# Antibody Fv mutations at the interface with a DUF551 protein

The target is a DUF551 domain-containing protein from Enterobacterales, possibly a single domain of it: MANDNNGWIRCDEQLPLANRRVLVTTIYGHVVEAIRLKGNSFNRYGKEVAATHWQDLPEPAKKGIGNGK

The starting Fv, with its heavy chain (HC) and light chain (LC) each numbered sequentially: VH: QVQLQESGPGLVKPSETLSLTCAVSGYSISGLSVFGWIRQPPGKGLEWIGSIHGDGSTHYNPSLKSRVTISVDTSKNQFSLKLSSVTAADTAVYYCAGLRFGRFHFDNWGQGTLVTVSS VL: QSVLTQPPSVSAAPGQKVTISCSGSSSDIEGLKISWYQQLPGTAPKKLIYDNNKRASGIPDRFSGSKSGTSATLGITGLQTGDEADYYCGTVMFNGTFVFGGGTKLEIK

A model of the two together, with the target as the first chain:
């Protein structure tokens, strides 16, 4: 498991399953959500994303967690 | 403190290859380094040609991609541009410029070098 | 191919203010960081504004940047004759291409 880099997985070592929504890091360091398409490409709103790394989306925040004020 | 300096021939014949080098000073090229080539025809705007990371990975302007090669030589702390099959439309001032991974703007620019394609 | 569109020129008198627009044609621009570059006559461009609204080191606060939706604006107040230059906006697209606006010539009359 390649998680020494804050859970980021190199796209040249392992790709997510096709059609999986993931976070990606682009070649310039943007962090955005994208969908892995068949082949080795990533897509966001119908446009190519030049991704080098990916990770799974976090679980949603839990309701009602806060300072209790 | 970071300085970029372009060098290469100022005159290139049509159909030949334009070849430029950018020397980097002020730090050693690393995997976080990103360098770009940008050109400007006389009296016109800026056009990004392509970029290279310190690890050698590249990304090119789609309109030029078939004619462009950008490379890095970390032992010489330099990166280079080759643009093949030039025409008069490739006459421009050529700039090298740098940024770092995680930044989305060019921080440092070379002074530029005019390359004229004669014919 | 105008991903970023700028007016070709603007003009104003010394001491006045001017704005220069940079209009993005792609909705992706909404999530991107816009930079501005100043190119004085006969010189290389230099960084002026980055990350939409942050001034580069040494840039006086009469230069400002803002962004709303897919449009960015460079503002310059207290215009001086030394501000006469070409101004370019730019950004990196998610597909890895860097784009510049067409440039705006500022004339001080």
């Amino acid at each position: 498991m390649a998680n020494d880099n804050n859970g980021w997985i190199r796209c040249d070592e392992q790709l997510p399953l096709a059609n999986r929504r993931v976070l990606v890091t682009t070649i310039y360091g943007h962090v955005v959500e994208a969908i892995r398409l068949k082949g080795n490409s990533f897509n966001r709103y119908g446009k190519e994303v030049a991704a080098t790394h990916w990770q799974d989306l976090p679980e949603p925040a839990k309701k009602g967690i806060g300072n209790g004020k | 403190q970071v300085q970029l300096q372009e060098s290469g021939p100022g005159l290139v014949k049509p159909s030949e290859t334009l070849s430029l080098t950018c020397a980097v000073s002020g730090y050693s090229i690393s995997g976080l380094s990103v360098f770009g080539w940008i050109r400007q025809p006389p009296g016109k705007g800026l056009e990004w040609i392509g970029s290279i990371h310190g690890d050698g990975s590249t990304h090119y302007n789609p309109s030029l991609k078939s004619r462009v090669t950008i490379s890095v030589d970390t032992s010489k702390n330099q990166f280079s541009l080759k643009l093949s099959s030039v025409t008069a439309a490739d006459t421009a001032v050529y700039y090298c410029a740098g940024l770092r991974f995680g930044r989305f703007h060019f921080d440092n620019w070379g002074q530029g070098t005019l390359v004229t394609v004669s014919s | 191919q105008s991903v970023l569109t700028q007016p070709p020129s603007v003009s104003a008198a010394p001491g006045q203010k001017v704005t220069i627009s940079c209009s993005g044609s792609s909705s992706d621009i909404e999530g991107l960081k816009i930079s501005w570059y100043q190119q004085l006559p006969g010189t290389a461009p230099k960084k002026l504004i980055y990350d939409n609204n942050k001034r580069a080191s040494g840039i006086p606060d009469r230069f400002s940047g803002s962004k709303s939706g897919t449009s960015a604006t460079l503002g310059i107040t207290g215009l001086q004759t030394g501000d006469e230059a070409d101004y370019y906006c730019g950004t990196v697209m998610f597909n890895g291409t860097f784009v510049f606006g067409g440039g705006t010539k500022l004339e001080i009359k």

All structures and binding effects here come from computation, not measurement.

## The CDR loops around target Y28 and H30

The first candidate combines HC V34->A, HC F101->R, LC S27->Y and LC F94->L, and is predicted to bind far more weakly. In the starting baseline, HC V34 rests against target Y28, HC F101 covers target T25 and I27 through G29, and LC F94 lies against target H30, V32 and R44. LC S27 only grazes target K47. The mutant cannot be placed reliably, perhaps because so much hydrophobic packing is disturbed at once.

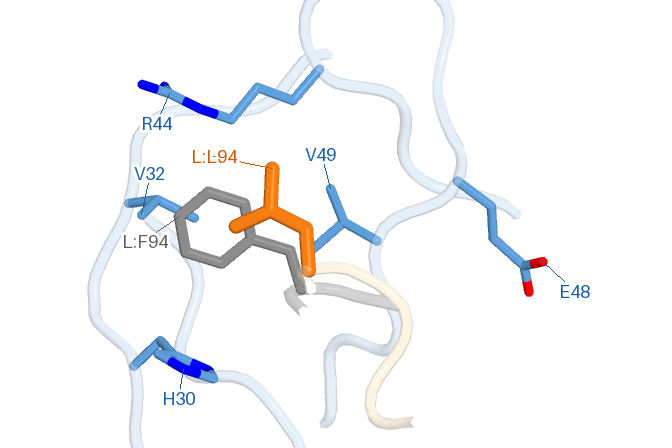
LC F94->L overlaid on the baseline pose near target H30, V32 and R44, with the old side chain gray, the new one orange and the target blue. Only one of the repeated predictions is pictured each time, with dashes for its possible hydrogen bonds; the discussion ignores those that don't recur across predictions.

With LC L32->W and G96->A, predicted binding is greatly reduced, and the binding mode becomes uncertain. LC L32 in CDR-L1 brushes target H30, while LC G96 in CDR-L3 makes a backbone hydrogen bond to target Y28. Either tryptophan's bulk or the loss of glycine's flexibility could be responsible.

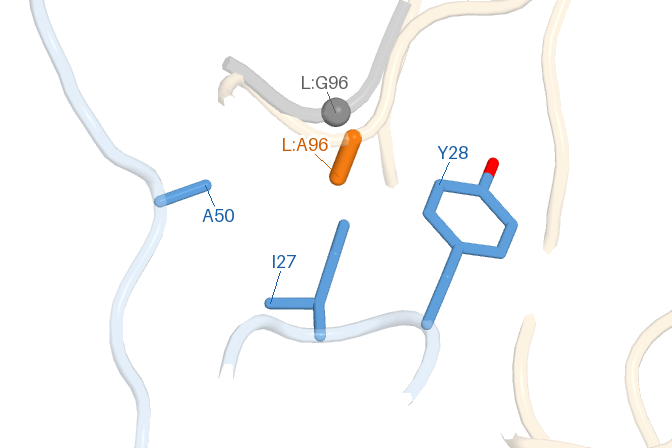
LC G96->A overlaid on the baseline pose beside target I27, Y28 and A50.

HC H53->F, in CDR-H2, is predicted to bind better. Histidine hardly reaches target I27, whereas phenylalanine packs against both I27 and Y28. A nonpolar ring seems to suit these aliphatic and aromatic neighbors, even though HC F101 loses target T25 and LC G96 loses its hydrogen bond. This becomes the baseline.

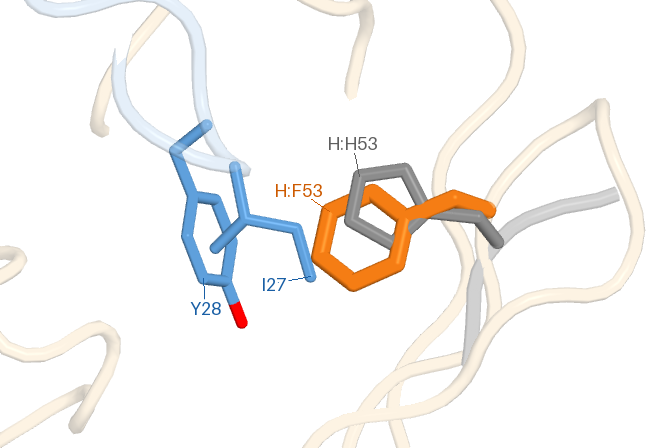
HC H53->F with target I27 and Y28.

The candidate carrying HC F53->Y, S57->M and T58->G with LC F94->M is expected to be a much weaker binder. HC S57 and T58 have no stable target contact, but the other mutations alter rings that do. No dependable complex emerges, and the cause cannot be assigned.

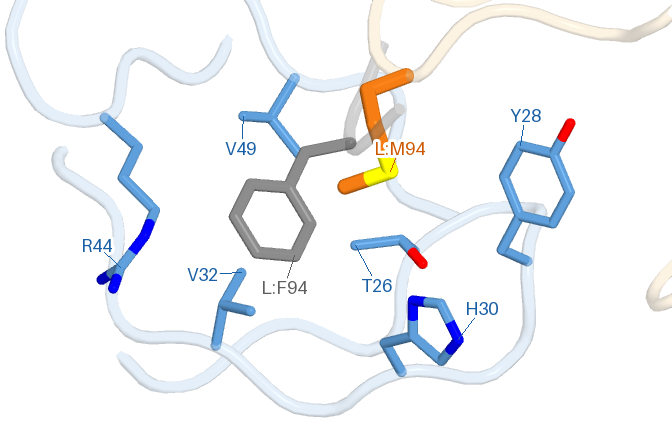
LC F94->M with target H30, V32, R44 and V49.

HC R103->K leaves predicted binding unchanged and is not kept. Both side chains at this CDR-H3 position only skim target Y28, so there is little to gain or lose.

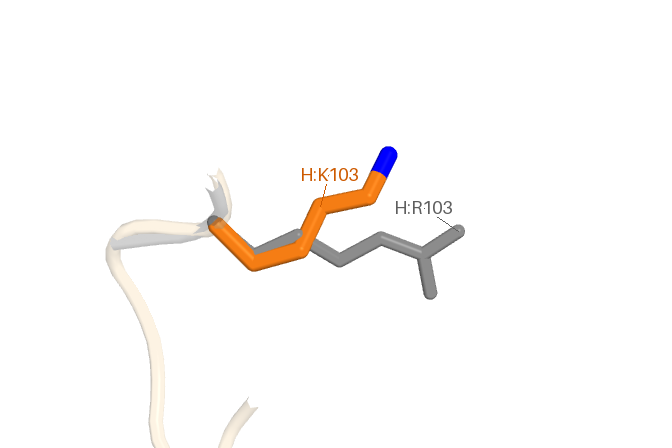
HC R103->K, with no target residue near enough to draw.

## The light-chain rim and the central contacts

Predicted binding is improved by LC G31->I together with M93->L. In CDR-L1, isoleucine just reaches target R44, where glycine had no steady contact. In CDR-L3, leucine grazes target H30 as methionine did. Such faint contacts do not explain the gain, and neither mutation can be credited separately. Both enter the baseline.

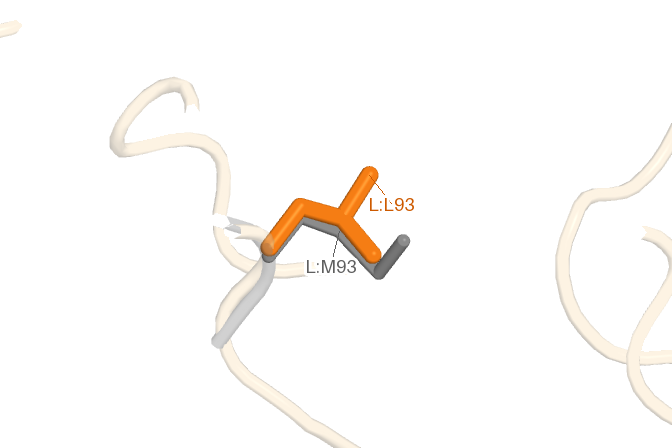
LC M93->L, with no target residue close enough to show.

Combining HC V34->F, S51->F and F104->L with LC F94->L gives a candidate predicted to bind far worse. In the baseline, HC V34 skims target Y28, HC S51 hydrogen-bonds to it, and HC F104 covers target Y28 through H30. The new rings may crowd that tyrosine while the leucines offer less surface, though the mutant's placement is too uncertain to tell.

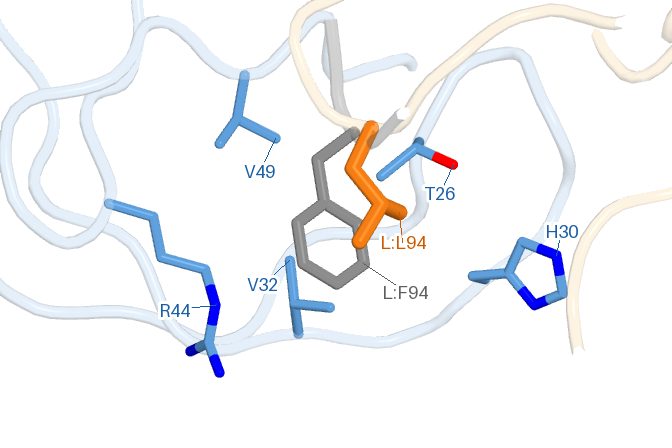
LC F94->L with target H30, V32, R44 and V49.

HC H59->Y, in CDR-H2, sharply reduces predicted binding. Histidine packs against target I27, and tyrosine keeps that contact while adding target A50. The contacts do not account for the drop, a reminder that touching more of the target need not help.

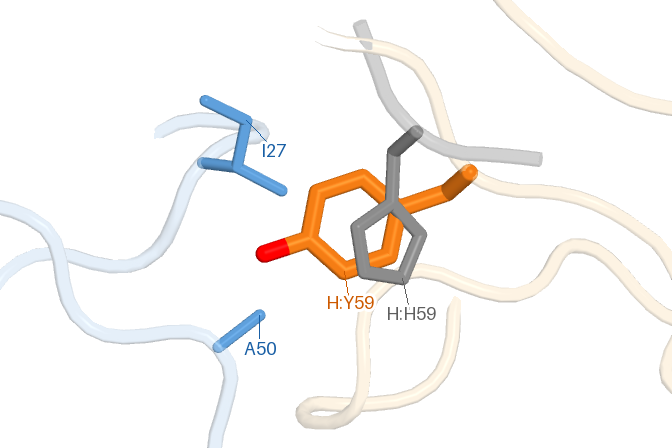
HC H59->Y with target I27 and A50.

Pairing HC F53->Y with LC F94->Q is expected to give a much weaker binder. Both add polarity where phenylalanine supplies packing, against target I27 and Y28 for the HC and target H30, V32, R44 and V49 for the LC. Burying polar groups may be costly here, but there is no trustworthy structure to check.

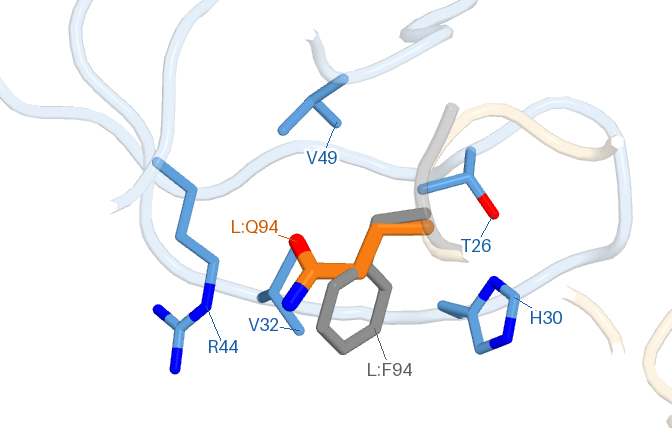
LC F94->Q overlaid on the baseline pose near target H30, V32, R44 and V49.

## CDR-H3 and CDR-L3

With HC R103->D, predicted binding is essentially unchanged, and the baseline stays. Aspartate brushes target Y28 just as arginine does. Since even charge reversal makes little difference, this side chain probably points mostly toward solvent.

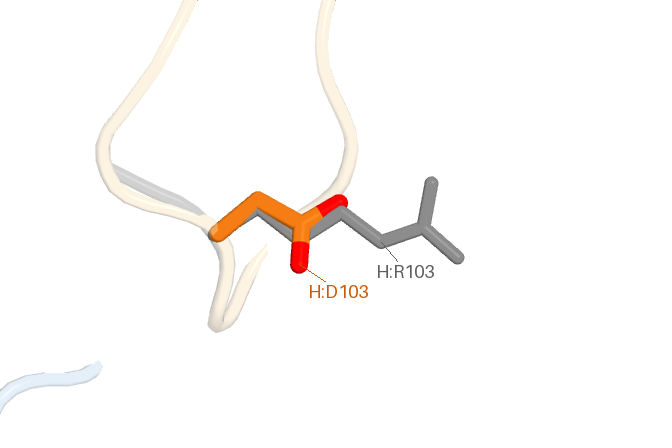
HC R103->D, with no target residue within drawing range.

A candidate with HC S51->T, F101->L and F104->V plus LC S26->G is predicted to bind much more weakly. It replaces the CDR-H3 rings spanning target I27 through H30 and alters the serines that hydrogen-bond to target Y28 (HC S51) and K47 (LC S26). No clear binding mode remains. Smaller aliphatic side chains may cover this stretch poorly, although their effect is not isolated.

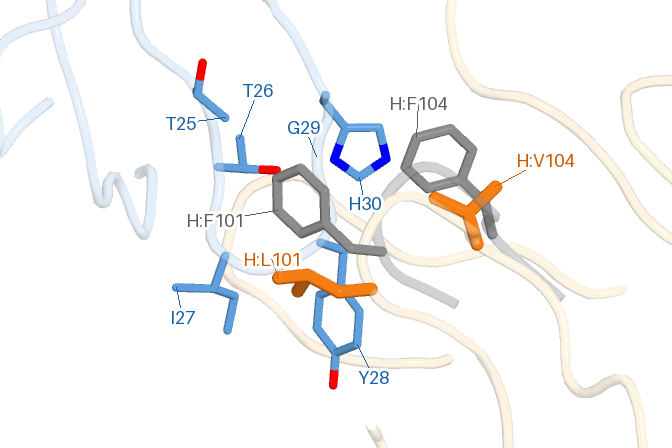
HC F101->L and F104->V beside target T25 through H30.

LC N95->H alone is predicted to bind far worse. Asparagine only lightly touches target E48, V49 and A50, yet the mutant cannot be positioned with confidence. It follows LC F94, whose backbone hydrogen-bonds to the backbone of target A50, so a bulkier ring might disturb that pairing.

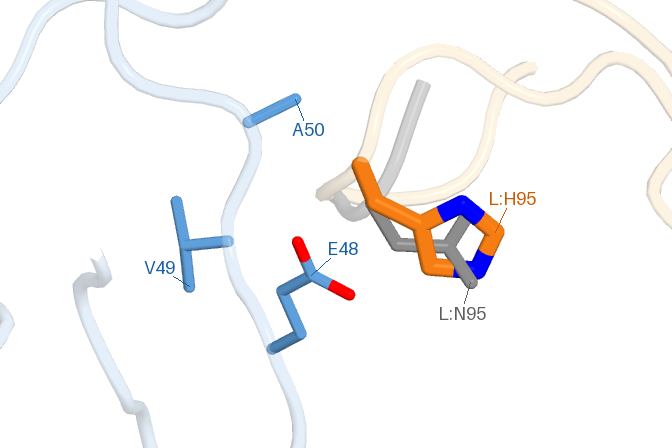
LC N95->H overlaid on the baseline pose by target E48, V49 and A50.

For HC L99->D with LC L93->T, predicted binding is greatly reduced and the complex is poorly defined. HC L99 packs against target Y28, while LC L93 merely grazes target H30. Burying a carboxylate against the tyrosine ring is the likelier problem, but the threonine may contribute.

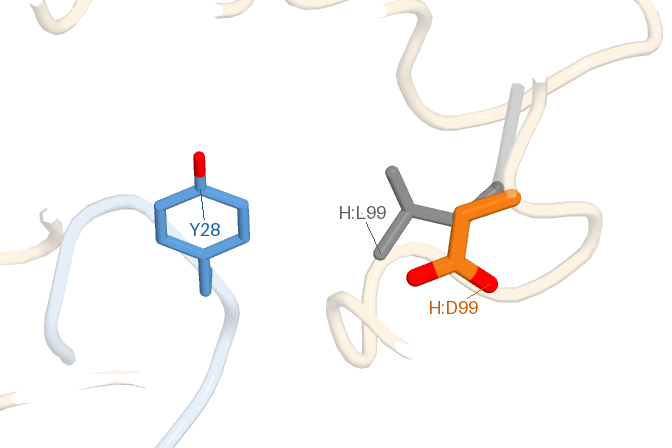
HC L99->D overlaid on the baseline pose next to target Y28.

HC H59->N with LC A56->P, F94->Y and N95->G is expected to be a far weaker binder. LC A56 in CDR-L2 has no regular target contact. The other mutations affect the packing on target I27 and the CDR-L3 segment beside target A50. Glycine could loosen that segment, but without a reliable structure this is speculation.

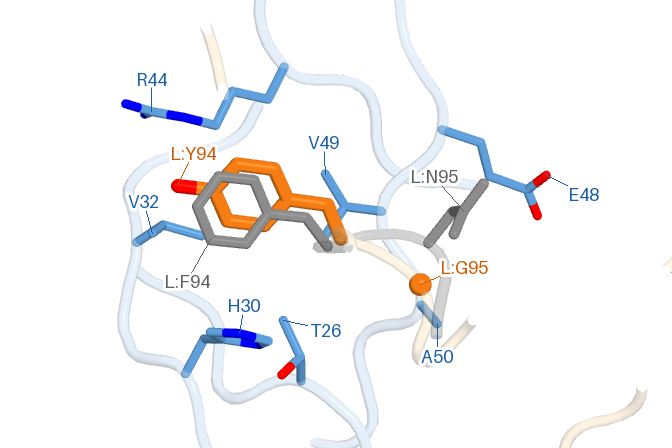
LC F94->Y and N95->G with target H30, V32, R44 and E48 through A50.

HC R103->K with LC V92->A, F94->P and N95->S is predicted to bind more tightly. LC A92 gives up valine's packing on target H30 but retains the backbone hydrogen bond to it and the packing on target Y28. LC P94 loses target V32 and R44, keeping H30, V49 and the backbone bond to A50. LC S95 and HC K103 remain marginal contacts.

Elsewhere, LC D28 moves its salt bridge from target K47 to R44 and packs against target Y45, and LC G96 regains its bond to target Y28. The HC S51 and LC S26 hydrogen bonds disappear. Proline may stiffen CDR-L3 while the smaller side chains let it reseat, though no mutation can take sole credit. All four join the baseline.

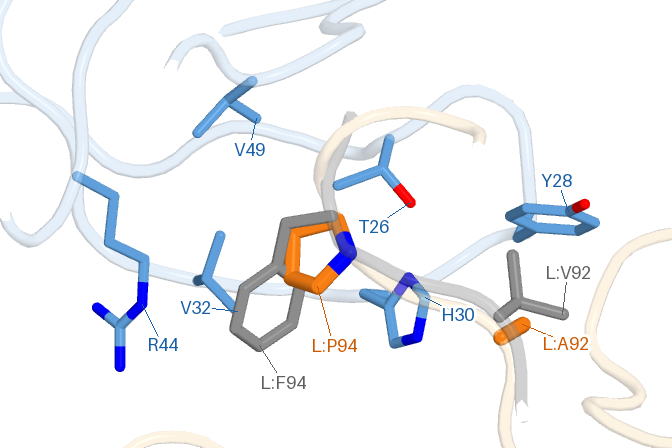
LC F94->P and V92->A with target Y28, H30, V32, R44 and V49.

## The edge beside target I27 and A50

On this baseline, HC H59->Y leaves predicted binding about unchanged and is not adopted. Histidine now only skims target I27 and A50. Tyrosine packs against both, but LC P94 loses target V49, which may offset the gain. The same mutation was predicted to be very damaging earlier, so its effect appears to depend on its surroundings.

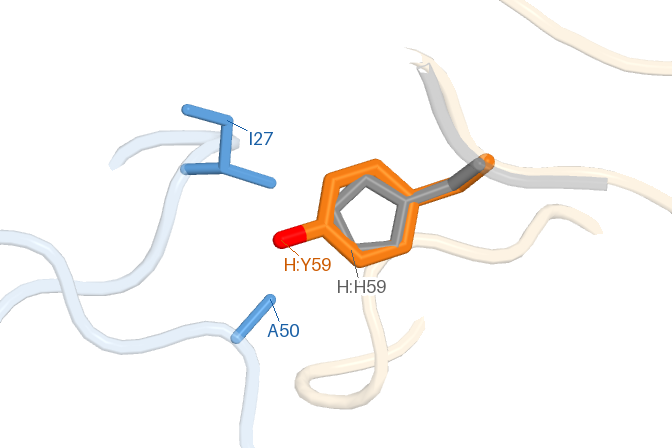
HC H59->Y beside target I27 and A50.

HC H59->Y with LC T97->D is also predicted to bind about as well as the baseline, which stays. Tyrosine again packs against target I27 and A50. Aspartate, like threonine, hardly touches target Y28, so its charge probably remains exposed.

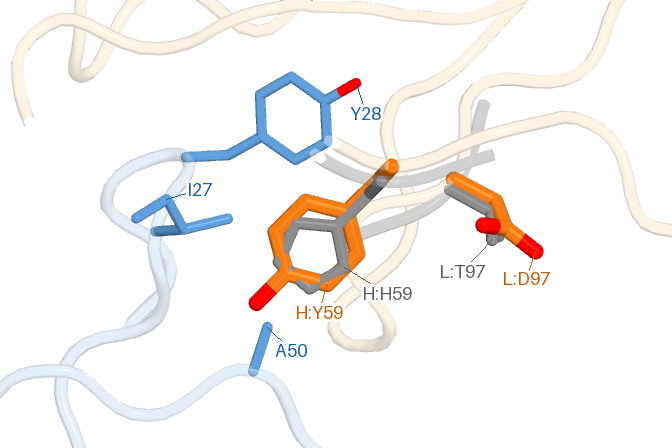
HC H59->Y and LC T97->D with target I27, Y28 and A50.

## The complete interface

The best design carries HC H53->F and R103->K with LC G31->I, V92->A, M93->L, F94->P and N95->S. It is predicted to bind far better than the starting Fv, with a confidently modelled interface.

Its sequence is: VH: QVQLQESGPGLVKPSETLSLTCAVSGYSISGLSVFGWIRQPPGKGLEWIGSIFGDGSTHYNPSLKSRVTISVDTSKNQFSLKLSSVTAADTAVYYCAGLRFGKFHFDNWGQGTLVTVSS VL: QSVLTQPPSVSAAPGQKVTISCSGSSSDIEILKISWYQQLPGTAPKKLIYDNNKRASGIPDRFSGSKSGTSATLGITGLQTGDEADYYCGTALPSGTFVFGGGTKLEIK

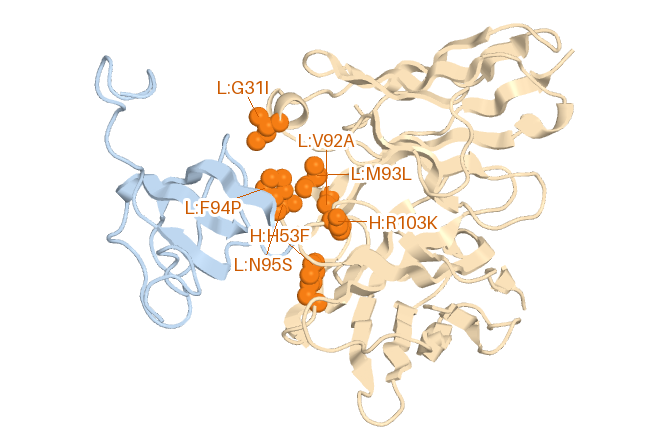
The whole final complex, with the target pale blue, the binder pale orange and the changed side chains as orange spheres.

The predictions favor a hydrophobic enclosure around target I27 through H30, centered on Y28. HC F53, F101 and F104 supply aromatic surface, with HC L99 and LC A92 adding aliphatic contact. Backbone hydrogen bonds run from HC G102 and LC G96 to target Y28, from LC A92 to target H30, and from LC P94 to target A50.

They also favor a compact CDR-L3, with alanine, proline and serine at LC 92, 94 and 95 as a set, and an acidic LC D28 facing target R44. HC 103 tolerates either charge, and tyrosine at HC 59 offers no predicted gain.

The clearest thing to avoid is histidine at LC 95. On the less direct evidence of combined mutations, the predictions also discourage shrinking the CDR-H3 phenylalanines, crowding target Y28, and placing polar or charged groups in the packing around it.